A binder for the proteic killer suppression protein has to recognize a chemically mixed surface. Arginines and lysines stand beside histidines, tyrosines and exposed hydrophobic side chains, spread over strands, loops and helices. Covering such a site means burying greasy patches while finding partners for polar groups that would otherwise be content in water.

The target sequence is: MIISITHKGLRQFWENDDPSLLPTAYIEKIRRILYLLNHQSPLRELQLLRRYRLHRLTGNLEDYWSLHITPNYRIIFRIVDDDVHLVNFLDYHNKKSKL

The starting design, an 88-residue minibinder, is: SEEELEEEVRKQDEKYMKKEFKKIAKKLSKKQKEALKKLAGTDMSLEDVAKALGLDEENPREEYEILGFGPDVDVDELKAFIEFLKSQ

Backbone model:
């Protein structure tokens, strides 16, 4: 279940159905991802999320996961047991990429 | 240090995507790789890339998934893959 969301735009979308701070073209994809993360056992739903390039992070980001909406839009979060914490939406349009 | 978090995530995601792109590239012939590189910098569509690869243009998404692209692959991911090929 989703316990906390750190990104303001994502939080107001999840709590109040206000998508105004998120990219319009991807609202339904973001909704689907949040629905899956809010499942009772989100780790068992990870196969469905694998379609979004879901992968675990390492090092200082141990227990974090990353998934891709696009090459420039990502959702990251931390899973502890069945609870999803610190859900964040990252936008890399202002950052250099070497891909 | 939110900027540091975002940069570390980006670095780890780039490592992951390069690894996935290497797997995809191993499935392509030399001719297919060269055909894709010629599309670099052009206004390409999913169908243009499928044609260059010699794939089924009527259902290219299934073919892309078999190659190892995501199920929602778009032109931006294909452009990123082409840039990866040019950098190798």
């Amino acid at each position: 279940m989703i316990i906390s969301i750190t990104h303001k735009g994502l939080r107001q979308f999840w709590e109040n159905d206000d998508p105004s701070l998120l990219p319009t073209a991807y609202i339904e994809k973001i909704r689907r991802i949040l629905y899956l993360l809010n499942h009772q056992s989100p780790l068992r739903e990870l196969q469905l999320l694998r379609r979004y390039r879901l992968h675990r992070l390492t090092g200082n980001l141990e227990d974090y996961w990353s998934l891709h909406i696009t090459p420039n839009y990502r959702i990251i979060f931390r899973i502890v047991d069945d609870d999803v914490h610190l859900v964040n939406f990252l936008d890399y349009h202002n950052k250099k990429s070497k891909l | 240090s939110e900027e540091e978090l975002e940069e570390e995530v980006r670095k780890q995601d780039e490592k992951y995507m390069k690894k996935e792109f290497k797997k995809i590239a191993k499935k392509l012939s030399k001719k297919q790789k060269e055909a894709l590189k010629k599309l670099a910098g052009t206004d390409m569509s999913l169908e243009d890339v499928a044609k260059a690869l010699g794939l089924d243009e009527e259902n290219p998404r299934e073919e892309y998934e078999i190659l190892g692209f995501g199920p929602d692959v778009d032109v931006d991911e294909l452009k990123a893959f082409i840039e990866f090929l040019k950098s190798q």

All structures and effects on binding described here are a prediction model's presumably reasonable guesses, and none has been measured.

The binder lays its first helix across the target's strands and adjoining loops, from Leu61 and Ile76 toward Arg53. Its fourth and fifth helices and the loop between them meet the target around Lys29, Arg51 and Pro71. Swaps always refer to the binder, and each variant is compared with the parent, the best design so far.

R10Y+Y16E is predicted to be neutral, and the parent stays. In the first helix, Tyr10 keeps arginine's backbone hydrogen bond and packing with target Tyr92, and also touches target Leu99. Glu16 still lies against target His55 but lacks the tyrosine's contact with Arg53, which also loses its links to binder Glu20 and Gly68. Gains and losses may offset each other.

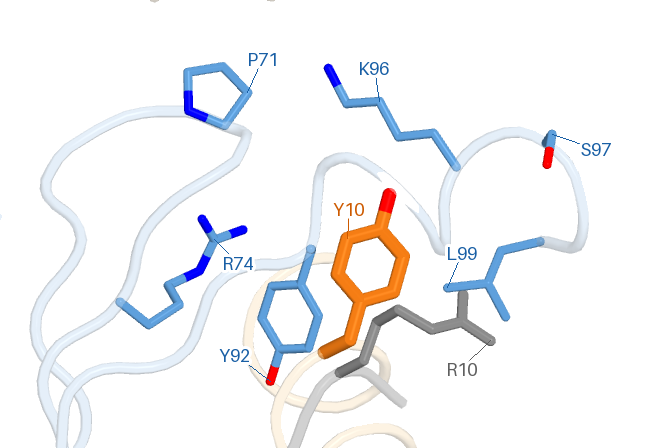
R10Y is shown near target Arg74, Tyr92 and Leu99, with the old side chain gray, the new one orange and target residues blue. In every panel, a dashed line is a polar contact in that particular model; the text goes by what most predictions agree on, which may be fewer bonds.

E20D alone leaves the ranking essentially unchanged and is not kept. The shorter acid, farther along the first helix, preserves the salt bridge to target Arg53 and adds one to Arg50. Exposed ion pairs compete with water, which may be why the addition brings no clear benefit.

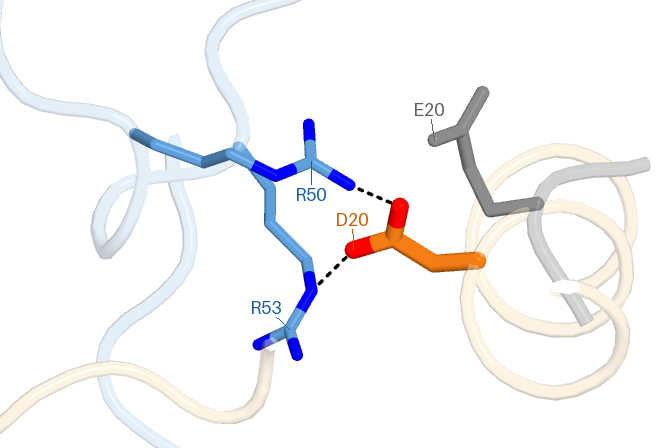
E20D is shown with target Arg50 and Arg53.

E6K+V9L ranks lower, and the model cannot place it with confidence. In the parent, binder Glu6 pairs with target Lys95, while Val9 nestles against target Ile76 and Leu90. Either the reversed charge or the larger hydrophobe could be responsible.

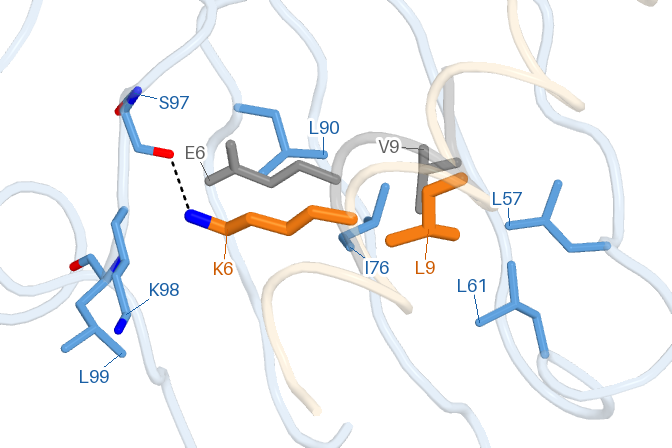
E6K+V9L is shown near target Leu57, Leu61, Ile76 and Leu90.

With E6W, the modelled interface neither improves nor deteriorates, so the parent stands. Tryptophan gives up the salt bridge to target Lys95 and instead lies against Leu90, Asp91 and Lys95. The hydrogen bond to target Tyr92 survives, as a main-chain bond can when the side chain changes.

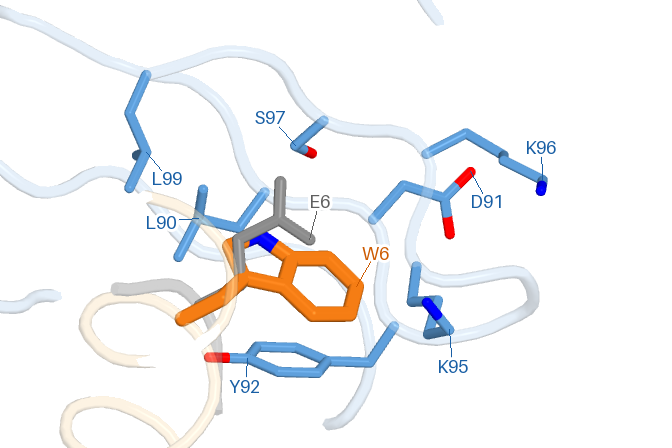
E6W is shown with target Leu90, Asp91, Tyr92 and Lys95.

E2D+E83R also ranks level with the parent and is set aside. Both positions are peripheral. Binder Glu2 only grazes target Asn88, and Asp2 has no lasting partner. In the fifth helix, Arg83 brushes target Lys98 and Leu99, hardly more than glutamate does, which probably explains why reversing the charge matters so little.

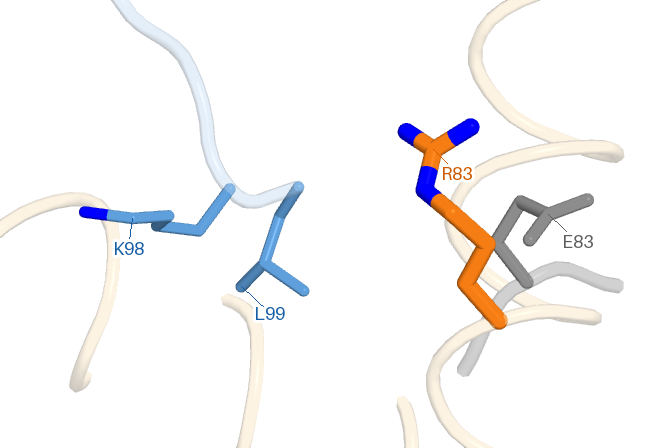
E83R is shown near target Lys98 and Leu99.

R10N is predicted to boost binding and becomes the parent. Asparagine still packs against target Tyr92, and although the backbone hydrogen bond there is lost, it gains a hydrogen bond to target Arg74. A small neutral amide plausibly suits this spot because it can accept a bond from a guanidinium group that arginine would repel. Removing the charge may not suffice, since the earlier Tyr10 variant makes no such bond and gains nothing overall.

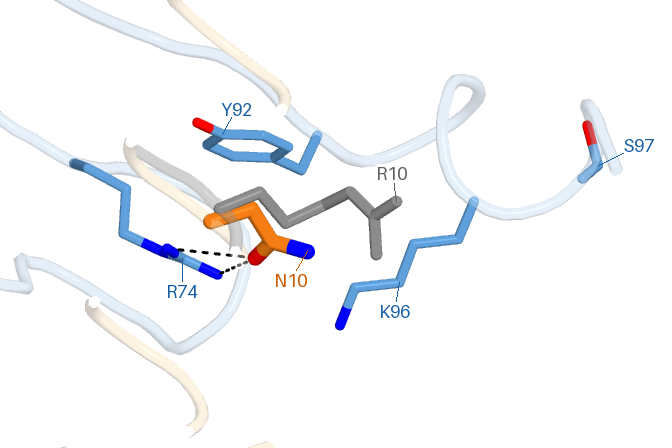
R10N is shown with target Arg74 and Tyr92.

For Q12M+E20D, the ranking falls sharply and no reliable pose emerges. In the parent's first helix, Gln12 rests on target Leu57 and hydrogen-bonds to both the backbone and side chain of Thr58. Methionine cannot reproduce those bonds. Since E20D is harmless in the starting design, suspicion falls on Met12, though it is not tested alone.

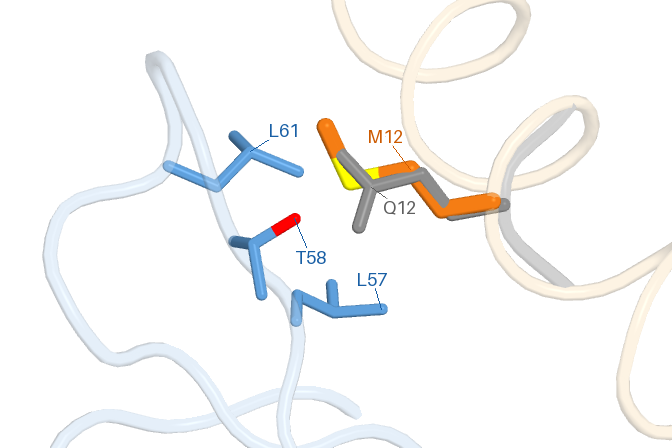
Q12M is shown with target Leu57, Thr58 and Leu61.

Q12L+P71L makes no appreciable difference to the ranking and is not retained. Leu12 also forfeits the bonds to target Thr58, but packs against both Leu57 and Leu61. In the binder's loop, Leu71 loses proline's contacts with target Arg51 and Tyr52. The Thr58 bonds therefore appear dispensable, so their loss alone cannot explain the methionine variant.

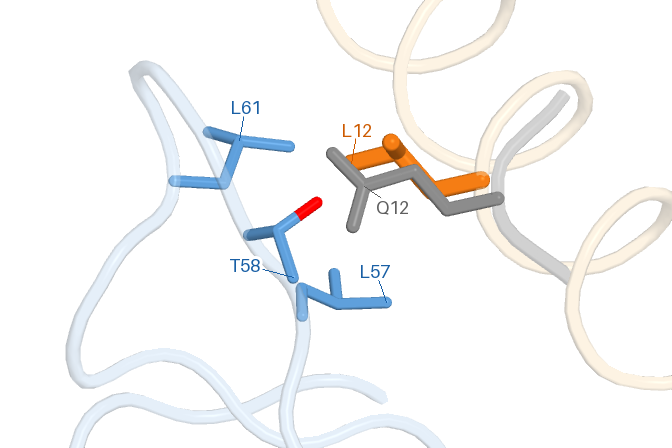
Q12L is shown with target Leu57, Thr58 and Leu61.

M17E is predicted to be neutral, leaving the parent in place. Where methionine in the first helix packs against target Arg53, glutamate forms a salt bridge with it. Binder Glu20 loses its own bridge to that arginine, so the swap seems mainly to hand Arg53 from one acid to another.

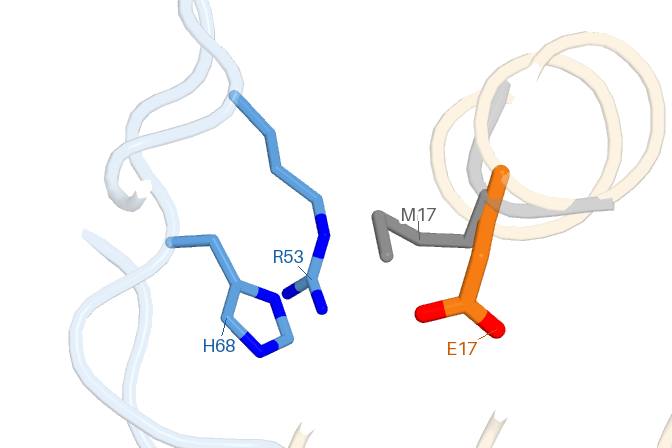
M17E is shown with target Arg53 and His68.

N10V+D13L is predicted to diminish binding greatly, and its position on the target becomes uncertain. In the parent, binder Asp13 hydrogen-bonds to target His55 and Ser66 and forms a salt bridge with Arg74, which Asn10 also engages. Two hydrocarbon side chains would cover these polar groups without satisfying them. That is a likely cause, although the blame cannot be divided between the swaps.

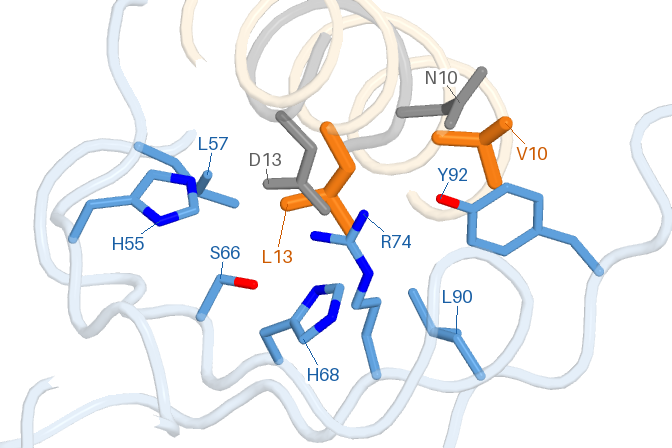
N10V+D13L is shown with target His55, Ser66, His68, Arg74 and Tyr92.

E6K+D13E ranks alongside the parent without replacing it. Glu13 keeps the hydrogen bonds to target His55 and Ser66 and adds one to His68, though it only packs against Arg74, with no salt bridge. Lys6 loses the pairing with target Lys95 but bonds to the backbone of Asp91. A longer carboxylate evidently can serve much of the same polar cluster.

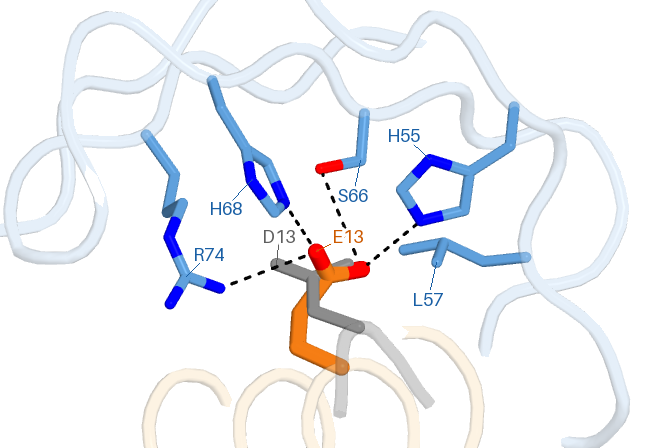
D13E is shown with target His55, Ser66, His68 and Arg74.

With V9L+D13F, the modelled interface deteriorates. Phe13 packs against target His68, Pro71 and Arg74 but makes none of aspartate's polar bonds. Leu9 keeps target Ile76 and exchanges Leu90 for Leu61, while binder Leu5 loses Ile76. Both variants containing Leu9 rank lower, as do both with a hydrophobic residue at 13, so either swap could be costly.

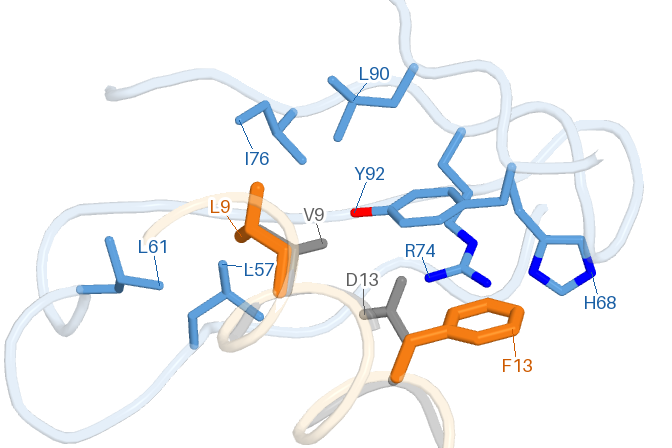
V9L+D13F is shown with target Leu61, His68, Arg74, Ile76 and Leu90.

Y16L+E65D produces no clear change in rank, and the parent is kept. The binder does shift on the target. Leu16 stays against target His55 but loses tyrosine's contact with Arg53. Asp65, in the fourth helix, pairs with target Arg50 instead of Arg51, and the backbone bond from binder Gly68 moves from Arg53 to Arg50. These neighbouring arginines seem to offer alternative footholds.

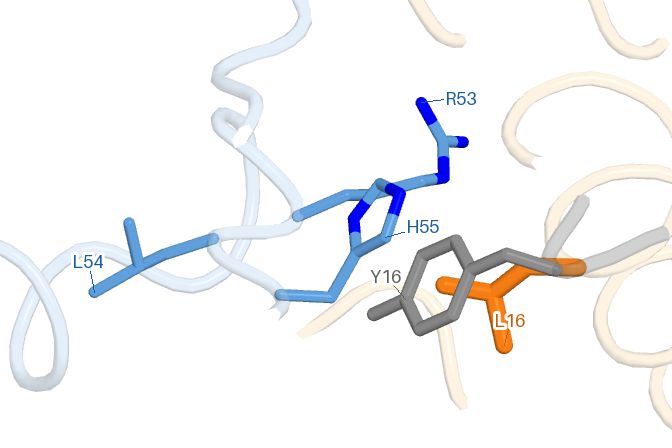
Y16L is shown with target Arg53, Leu54 and His55.

Y16D is predicted to be strongly deleterious, leaving no dependable model of the complex. It removes the binder ring that lies against target Arg53 and His55. Charge alone is an unlikely explanation, since glutamate is tolerated here in an earlier pair of swaps. Tyrosine, leucine and glutamate all reach His55, whereas aspartate may be too short, and it is also a poor helix former.

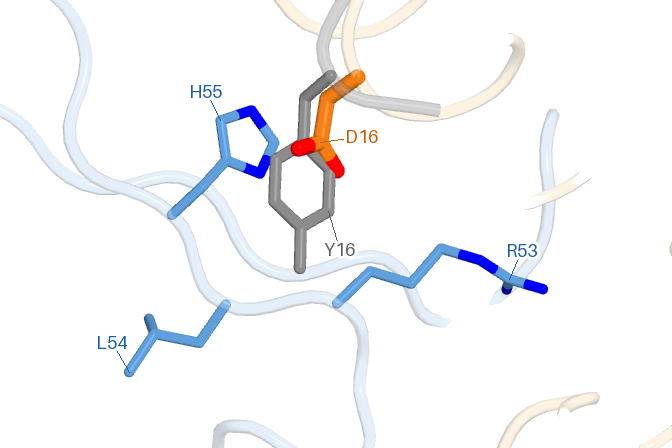
Y16D is shown with target Arg53, Leu54 and His55.

The ranking holds steady for E6K+M17L, which is not carried forward. Leu17 packs against target Arg53 much as methionine does. Lys6 again trades the Lys95 salt bridge for a bond to the backbone of target Asp91, and stays in touch with Leu90 and Tyr92. This repeated tolerance of lysine points toward Leu9 as the trouble in E6K+V9L, although the parent has changed since then.

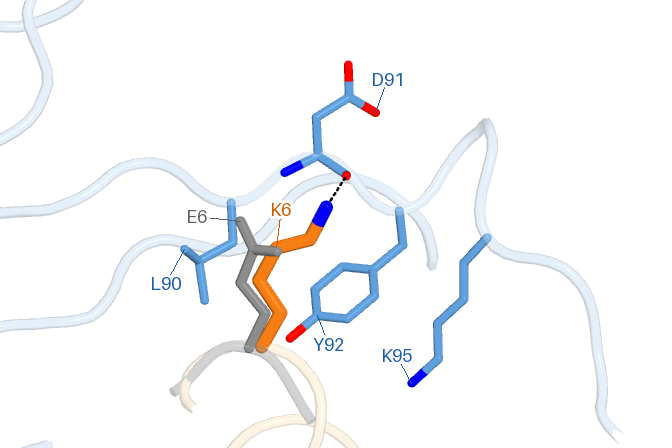
E6K is shown with target Leu90, Asp91, Tyr92 and Lys95.

D72E+E77D improves the modelled interface and becomes the parent. In the binder's loop, Glu72 keeps the salt bridge to target Arg32, replaces the one to Lys29 with a backbone hydrogen bond, and bonds to Tyr52. In the fifth helix, Asp77 gives up glutamate's contacts with target Arg53 and Pro71 for a hydrogen bond to His68. Nearby, the backbone of binder Phe69 now bonds to target Arg53, and binder Asp74 meets target Tyr26. The loop appears better seated, but this variant cannot show which swap is responsible.

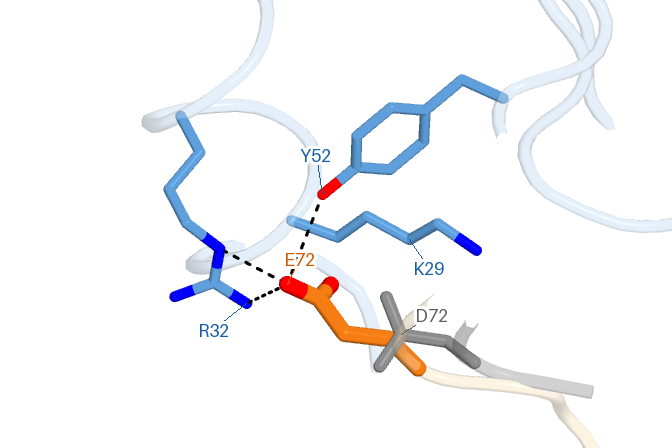
D72E is shown with target Lys29, Arg32 and Tyr52.

E72D, which restores the original residue while keeping Asp77, ranks lower. Asp72 leaves target Lys29, Arg32 and Tyr52 for Leu49, Arg50 and Arg51. Binder Glu20 and Gly68 lose their bonds to target Arg53, and binder Glu65 loses Arg51. With Asp77 present, glutamate's extra methylene thus matters, probably by letting the acid reach Arg32 without displacing the loop.

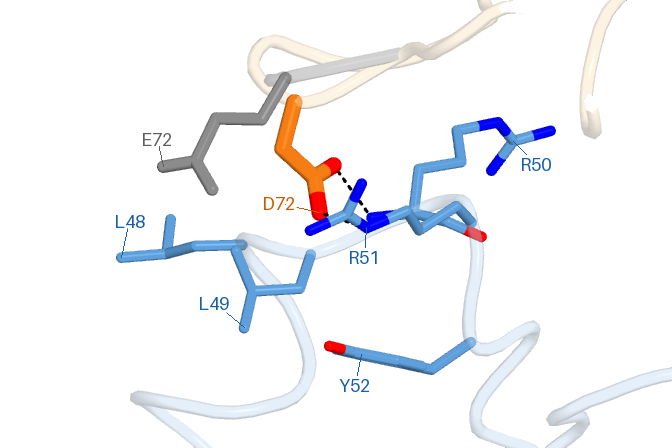
E72D is shown near target Leu49, Arg50, Arg51 and Tyr52, with the old binder laid onto the new pose.

E20D+F21K is predicted to be beneficial and is adopted as the parent. Asp20 keeps the salt bridge to target Arg53. Next to it in the first helix, Phe21 has no persistent target contact in the previous parent, and Lys21 only skims Leu99. Binder Met17 regains target His68, while Glu72 loses its bond to target Tyr52. These contacts do not explain the gain. Replacing an underused aromatic group with a soluble, helix-friendly residue may help, but F21K is not tested alone.

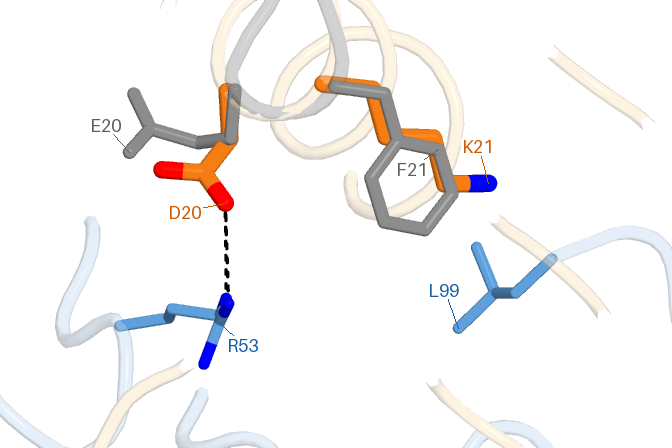
E20D+F21K is shown with target Arg53 and Leu99.

E72Y+A80M ranks far below the parent and is dropped. Tyr72 lies against target Arg51, without glutamate's links to Lys29 and Arg32. Met80, in the fifth helix, packs on target Pro71, which alanine hardly reaches. As with E72D, binder Glu65 and Gly68 lose their bonds to target Arg51 and Arg53. The resemblance suggests that losing Glu72 unseats the loop, though the bulkier Met80 may contribute.

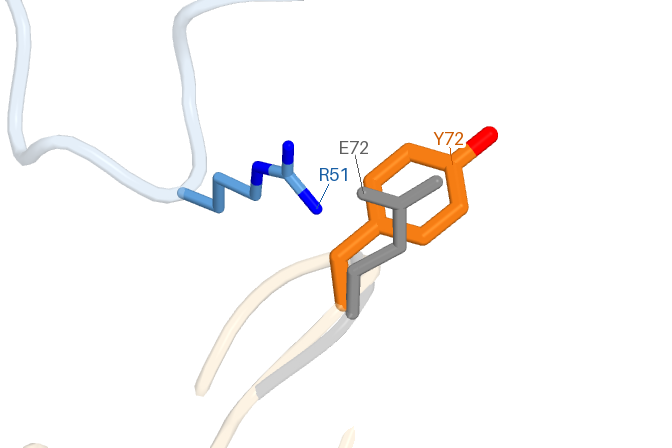
E72Y is shown with target Arg51, with the old binder laid onto the new pose.

The best design overall carries R10N+E20D+F21K+D72E+E77D. It ranks far higher than the start, and its interface is predicted with confidence.

Its sequence is: SEEELEEEVNKQDEKYMKKDKKKIAKKLSKKQKEALKKLAGTDMSLEDVAKALGLDEENPREEYEILGFGPEVDVDDLKAFIEFLKSQ

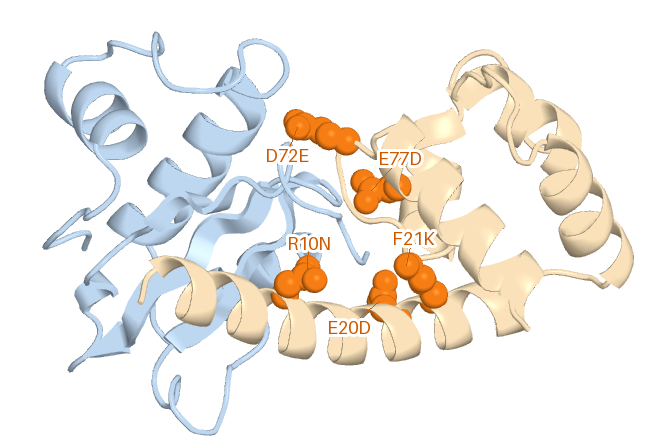
The whole final complex is shown with the target pale blue, the binder pale orange and the side chains that differ from the start as orange spheres.

For this target, the predictions favor a helix with a polar centre and well-fitted packing on either side. Binder position 13 suits a carboxylate facing target His55, Ser66 and Arg74, and position 10 suits a neutral hydrogen-bond acceptor such as asparagine beside Arg74. Valine at 9 fits the patch formed by target Leu57, Ile76 and Leu90. Position 12 accepts glutamine or leucine against target Leu57, and position 16 needs enough side chain to pack on target His55. Positions 6 and 17 are more forgiving, and the best design pairs an acid at 20, facing target Arg53, with lysine at 21.

In the second contact region, the predictions favor glutamate at binder position 72, reaching target Lys29 and Arg32. It is accompanied by Asp77 at target His68, Glu65 at target Arg51 and loop backbone bonds to target Arg53. The clearest things to avoid are aspartate at 16 and, alongside Asp77, aspartate at 72. Evidence from paired swaps also argues against hydrophobic residues at 13, leucine at 9, methionine at 12, and tyrosine at 72 with methionine at 80.